User: The target is a Zona occludens toxin N-terminal domain-containing protein, possibly just one domain of it. Where does this minibinder sit?

Target: MISFYSGTPGSGKSLKMAKEVVMWLKTFKKNVIANVEIDRDYILKGKQGGEFFYLANEEFSPDYFYEYAIKYHDIGKEHQTLIVVDEAQTIFSPSAVKLFSQKEPRYRQNWLDFFTQHRHLGFDIILISQFDRLIDPQVRCLFEYNFVHRKANNFGLLGQIFTLMHISLFVQIQKWYGMNEVCSKTFYTYSKKYAKIYNSYAFREKVIEILTQKYGSKKMEELMGFKNAKKVS

Starting binder: GPEELARALAKAMVERAPQLSNADILQIITAVEESDDPAFTPRAKRKFARQFREVLENQRAGRPPDPRREENFASAPRDVQ

Structure prediction before any mutation:
Amino acid sequence: MISFYSGTPGSGKSLKMAKEVVMWLKTFKKNVIANVEIDRDYILKGKQGGEFFYLANEEFSPDYFYEYAIKYHDIGKEHQTLIVVDEAQTIFSPSAVKLFSQKEPRYRQNWLDFFTQHRHLGFDIILISQFDRLIDPQVRCLFEYNFVHRKANNFGLLGQIFTLMHISLFVQIQKWYGMNEVCSKTFYTYSKKYAKIYNSYAFREKVIEILTQKYGSKKMEELMGFKNAKKVS
Amino acid sequence: GPEELARALAKAMVERAPQLSNADILQIITAVEESDDPAFTPRAKRKFARQFREVLENQRAGRPPDPRREENFASAPRDVQ
């Protein structure tokens, strides 16, 4: 199944993604492959579970997943590994597809071929972006569901009650993609437990590394030390 | 649907009610009683207000939470249209 997760910042879409990853690793005891870093040890707390594989955007390719399925899957059996692609427009936007096609002329077609066969290869796929229109039109045609995420504290009396309780309320609206027909609605609340799962020191460290390469170690220490010196005084 | 929302509220009450002040609970009761939300019948609003008043009364008296509070809150939204 190819599921699209949409929503603006603060909509709860990453929280819902974190809940899905926990279900796959802890409950199903199946592997997850994602371009976001997840603290597997925090999720499992020493218990048995699926493995988590971080892939950078540059490592995502149809060939990686074909080789993975040949090596680790029972070909033809569904629901064996979850793929999560956060900020999916970085790989699958019209501009990203155009750019990558300059070096790989079949870039779009190779991905469409993979997505068409994903069930028989044993993959479930979650693609995450703010809006479905950020994704290449041909890739969008392969979505089965659009899961729309919204903060629901404005939703009538119950939203008001949750607001007065100081609780963030969210809704996930499952729609048939292309038909825009609502299949279900699921309400859920903010949870610090799940929010901690997708906050990654690795993203912070990668950004700091990029900035350090740009400005140099001495300059970075000086700039970061300025902030700390102000806090101490 | 209404059942899913009732379950979310019931779960939230079990987890969060001990952290609510008496003033917070009073504000919720007032919002329920004064609401014109067409999704709620007058009967549903009375049931919610009663459940929150019971929480307030127990909290003021220092009594332990009603062990059935999750079920009590879950049943109230079934009168919502």

Model: On a largely hydrophobic helical stretch of the target, L157 to M165, and the neighbouring loops and strands. Every structure and outcome here is computed, not measured. Residues numbered above 150 are the target's; the others I name are the binder's. Each round is compared with the incumbent, the best design so far.

User: R16 rests against M165 and I167, while D24 grazes H166. Could R16K with D24R cost the binder some grip?

Model: No, the predicted grip tightens, and both swaps are kept. K16 has the same partners, while R24 lies against L164. Arginine's longer chain probably helps, though neither swap is tested alone.

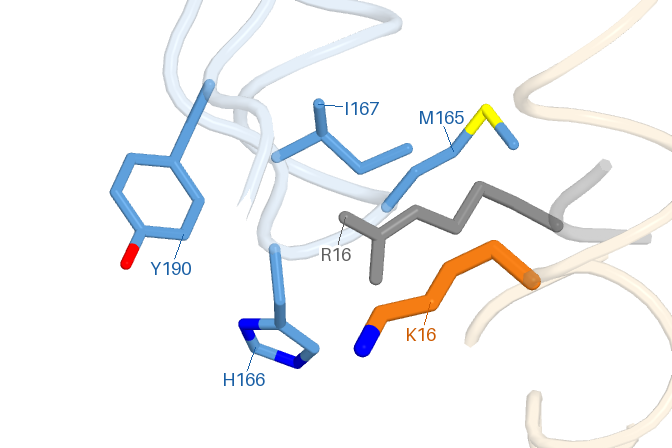
R16K beside target M165, H166 and I167, with the old side chain gray, the new orange and target residues blue. Each close-up shows one of several predicted models, with close polar atoms joined by dashes; the text goes by what most predictions agree on, which may be fewer bonds.

User: G1 makes a backbone hydrogen bond with K185, and P77 has no lasting target contact. What comes of G1M with P77L?

Model: A large predicted improvement, so both carry forward. M1 and L77 only brush L158. Elsewhere, M13 gains F162 and F40 gains I161, while L5 leaves L158. The hydrophobic face may settle better, but the credit belongs to the pair.

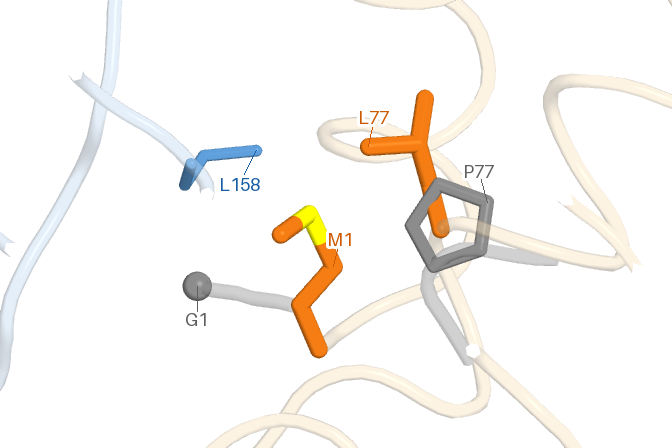
G1M and P77L near target L158, with the old binder laid onto the new pose.

User: K16 touches M165, H166 and I167; N58 has no steady target partner. Claim: K16R with N58D beats the incumbent. Agree or disagree?

Model: Disagree; predicted binding is about equal, and the incumbent stays. R16 adds a hydrogen bond to M165's backbone, R24 bonds to H166 and L164's backbone, and D58 remains unengaged. These bonds may merely replace ones made with water.

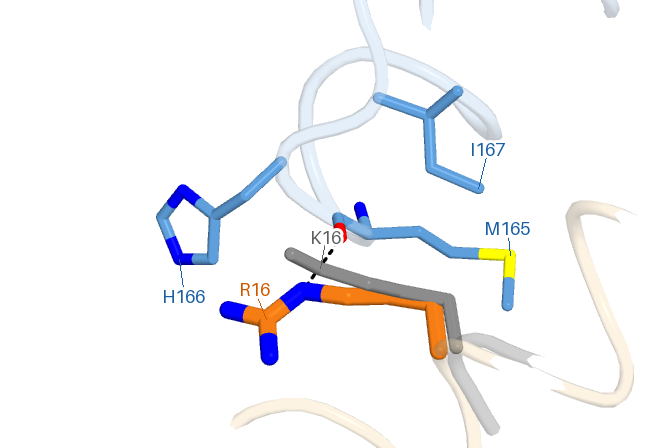
K16R beside target M165, H166 and I167.

User: L9 sits against F162, and S35 against L157. What would you expect L9W with S35Y to do to binding?

Model: Probably weaken it, so neither is kept. W9 spans L158, F162, L169, F187 and T189, and Y35 adds G156 and Q160. However, L5 loses F187, and K16 loses M165 and H166. The bulky rings may gain their contacts by displacing others.

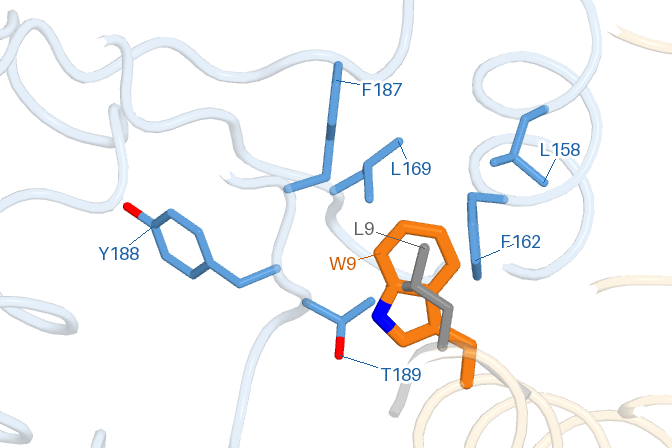
L9W among target L158, F162, L169 and F187.

User: V32 presses on I161, which F48 only skims. Could V32A with F48Y loosen the binder's hold?

Model: Yes, the modelled hold loosens, and the incumbent stands. Y48 reaches I161, but F40 loses it and A32 just brushes L157. Alanine may leave a gap that valine fills, although the tyrosine could also be responsible.

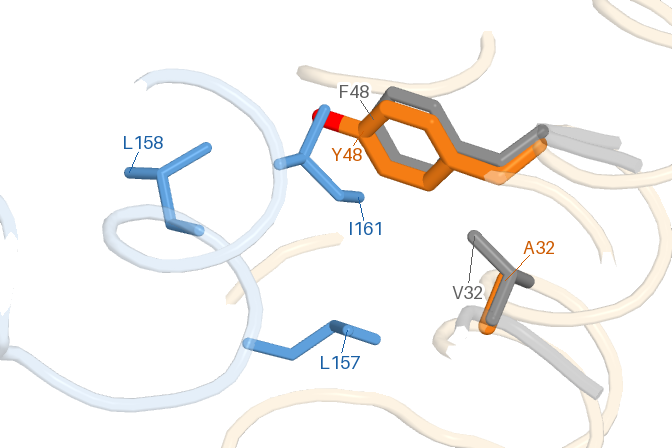
F48Y and V32A near target L157, L158 and I161.

User: L5 leans on F187. What's the binding outcome of L5N?

Model: A predicted improvement, making this the incumbent. N5 touches T186 and F187 and hydrogen-bonds to F187's backbone. A strand can expose polar backbone groups that leucine cannot satisfy, so an amide that both bonds and packs plausibly fits better.

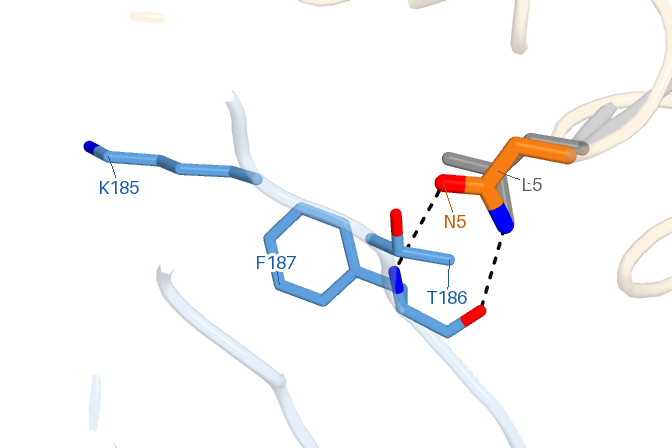
L5N beside target K185, T186 and F187.

User: K16 still contacts M165, H166 and I167, and A17 grazes M165. Suppose I claim K16R with A17L binds better. Do you agree?

Model: No, it is predicted to bind about equally, so neither carries forward. L17 settles against M165, while R16 touches only M165 and I167. Other binder residues already cover M165, so another leucine may add little.

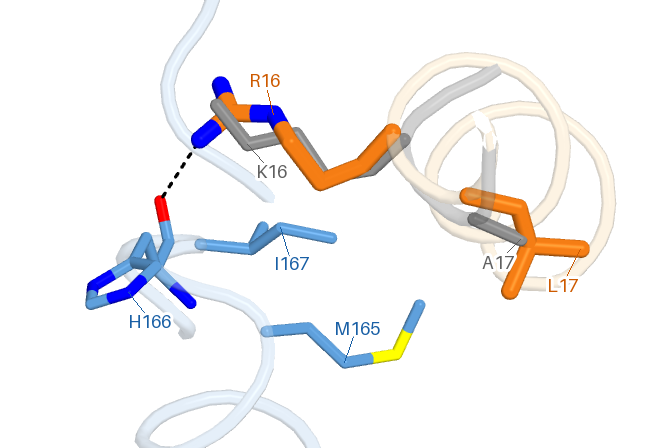
K16R and A17L near target M165, H166 and I167.

User: Q27 lies against L164, and V32 against I161. How would you expect Q27I with V32Y to affect binding, if at all?

Model: I would expect weaker binding, leaving the incumbent in place. I27 keeps L164 and Y32 touches L157 and I161, but A31 loses Q160. Tyrosine may be too large between these helices, though its effect isn't isolated.

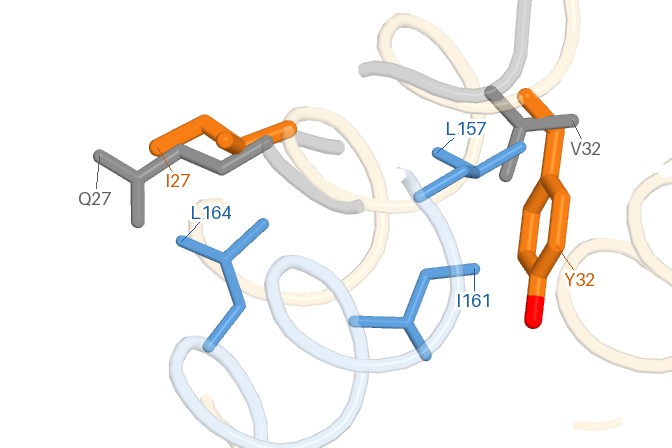
V32Y and Q27I beside target L157, I161 and L164.

User: R24 rests on L164 and hydrogen-bonds to its backbone and to H166. F40 covers L157, L158 and I161. Could R24F with F40Y cost some grip?

Model: Yes, the predicted grip loosens greatly, and both are dropped. The binder adopts a different pose, with F24 against F162, L169 and F187 through T189, and Y40 touching M165 and bonding to its backbone. Losing arginine's bonds or adding a hydroxyl to a hydrophobic cluster could each disfavor the earlier arrangement.

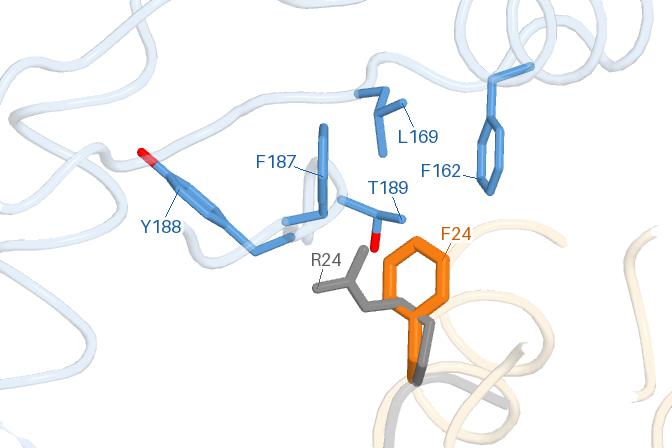
R24F near target F162, L169 and F187, with the old binder laid onto the new pose.

User: L9 nestles among F162, F187 and Y188. What results from L9D?

Model: A large reduction in predicted binding, so L9 stays. The variant cannot be placed reliably, leaving its contacts unknown. Burying a charge among aromatic rings is probably too costly, and aspartate also tends to destabilize helices.

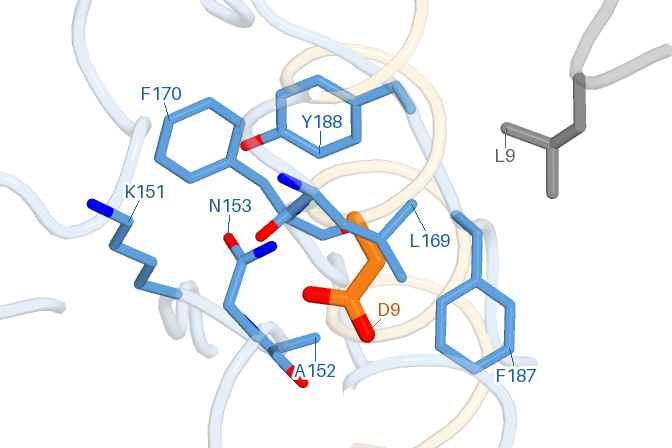
L9D laid onto the earlier design's pose, near target L169, F187 and Y188.

User: F40 contacts L157, L158 and I161, while F48 skims I161. Claim: F40W with F48I improves on the incumbent. Agree?

Model: Disagree; computed binding is about level, and the incumbent holds. W40 keeps the same partners, I48 has no stable target contact, and V32 gains L157. This patch apparently accommodates either aromatic side chain.

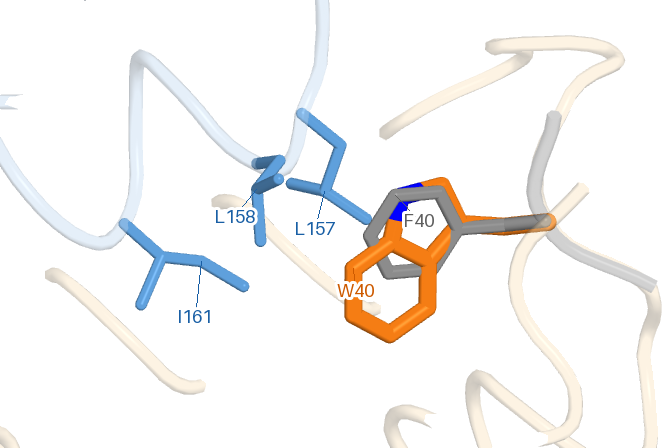
F40W against target L157, L158 and I161.

User: L20 sits on M165, and L77 brushes L158. What do you expect from L20F with L77D?

Model: Much weaker predicted binding, so neither is kept. No dependable bound arrangement emerges, so contacts cannot explain it. The ring might crowd M165, or the charge might sit poorly near hydrophobic L158.

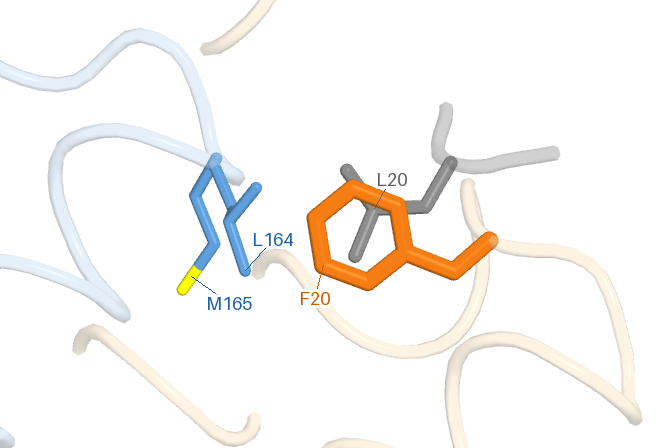
L20F beside target L164 and M165.

User: K16 lies along M165, H166 and I167, and A31 meets Q160. Could K16A with A31V weaken the grip?

Model: No, the predicted grip stays about as before, and the incumbent remains. A16 retains only I167, while V31 adds L164. Either lysine contributes little or valine makes up for its loss.

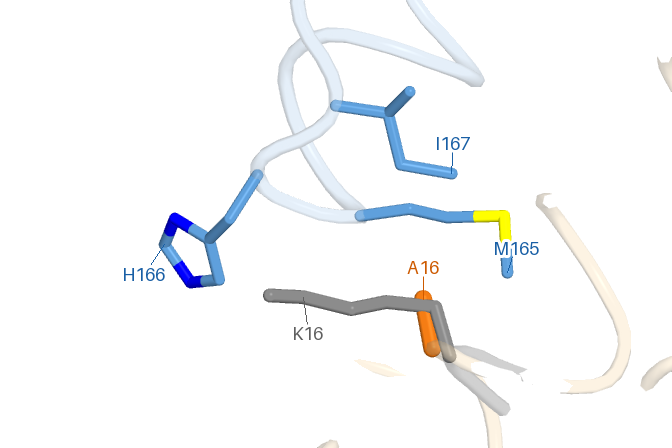
K16A near target M165, H166 and I167.

User: M1 makes only glancing contact with L158 and F187. What's the outcome of M1V?

Model: A reduction in modelled binding, so M1 stays. V1 finds no steady partner, Q27 loses L164, and A31 loses Q160. Methionine's reach may help seat the binder, though such light contacts hardly explain the result.

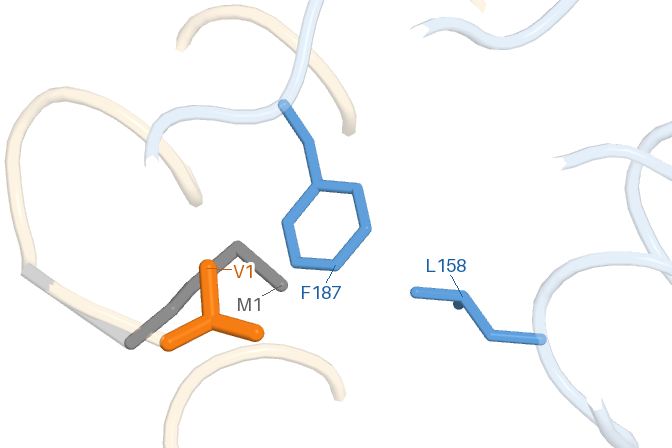
M1V near target L158 and F187.

User: R24 has its hydrogen bonds to L164 and H166, and F52 touches I161 and M165. Claim: R24K with F52Y binds better. Agree or disagree?

Model: Disagree; the prediction is roughly a tie, so the incumbent stays. K24 rests on L164 without those bonds, Y52 keeps both partners, and A31 loses Q160. A long, positively charged chain may matter more at position 24 than the bonds themselves.

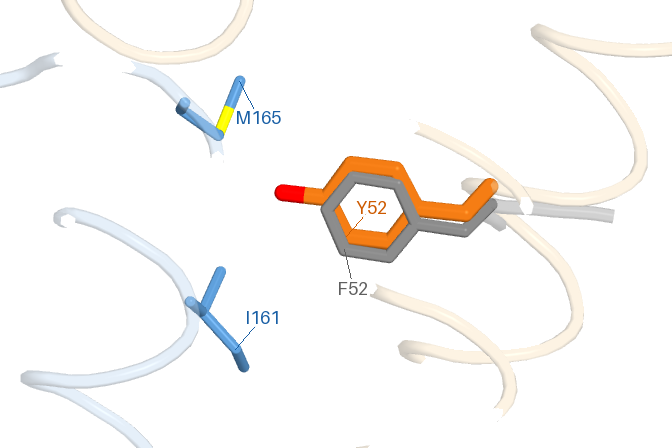
F52Y beside target I161 and M165.

User: N5 touches T186 and F187, bonding to the latter's backbone, and K16 spans M165 to I167. What would N5S with K16H do to binding strength?

Model: It is expected to fall, so both are dropped. S5 keeps the bond but loses the packing, and H16 retains only I167. L9 gains L169, A12 gains I167, and A31 loses Q160. Since alanine is tolerated at 16 in another pairing, serine's shorter reach is the likelier cause, though unproven.

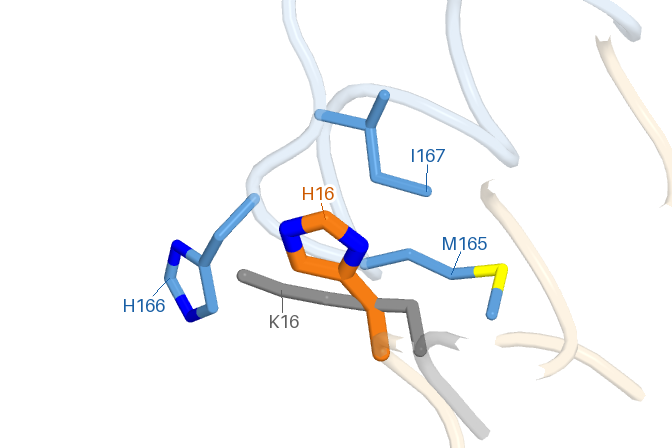
K16H near target M165, H166 and I167.

User: Which design comes out best, and what does this target want?

Model: The best carries G1M, L5N, R16K, D24R and P77L. It is predicted to bind far better than the start, with a confidently modelled interface.

Its sequence: MPEENARALAKAMVEKAPQLSNARILQIITAVEESDDPAFTPRAKRKFARQFREVLENQRAGRPPDPRREENFASALRDVQ

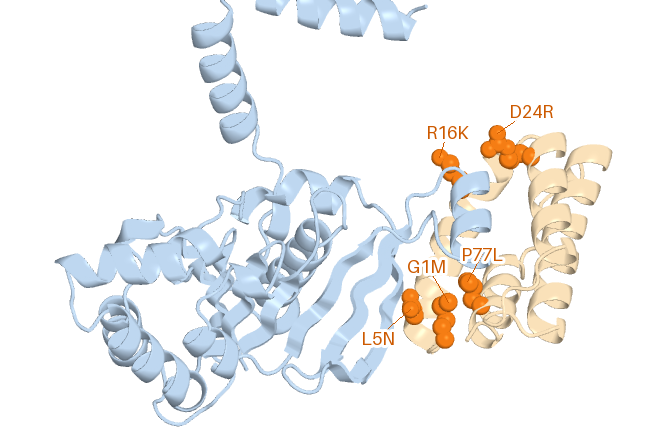
The whole complex, with the target pale blue, the binder pale orange and side chains differing from the start as orange spheres.

The predictions favor a closely fitted hydrophobic face. Binder L9 meets the target's aromatic F162, F187 and Y188, while M13, L20, I28, V32, F40 and F52 cover its helical stretch. Leucine suits position 9, a mid-sized side chain seems to suit 32, and phenylalanine or tryptophan fits 40. Methionine is preferred to valine at 1, and its pairing with L77 brings a large predicted gain.

Around that face, they favor polar side chains that also pack: asparagine at 5 against target F187, and arginine or lysine at 24 over target L164. Position 16 appears more forgiving.

They argue most directly against aspartate at 9. Paired swaps also counsel against extra bulk at 9, 20 or 32, alanine at 32, phenylalanine at 24 with tyrosine at 40, and aspartate at 77. Added contacts alone do not ensure better predicted binding, especially when existing ones are lost.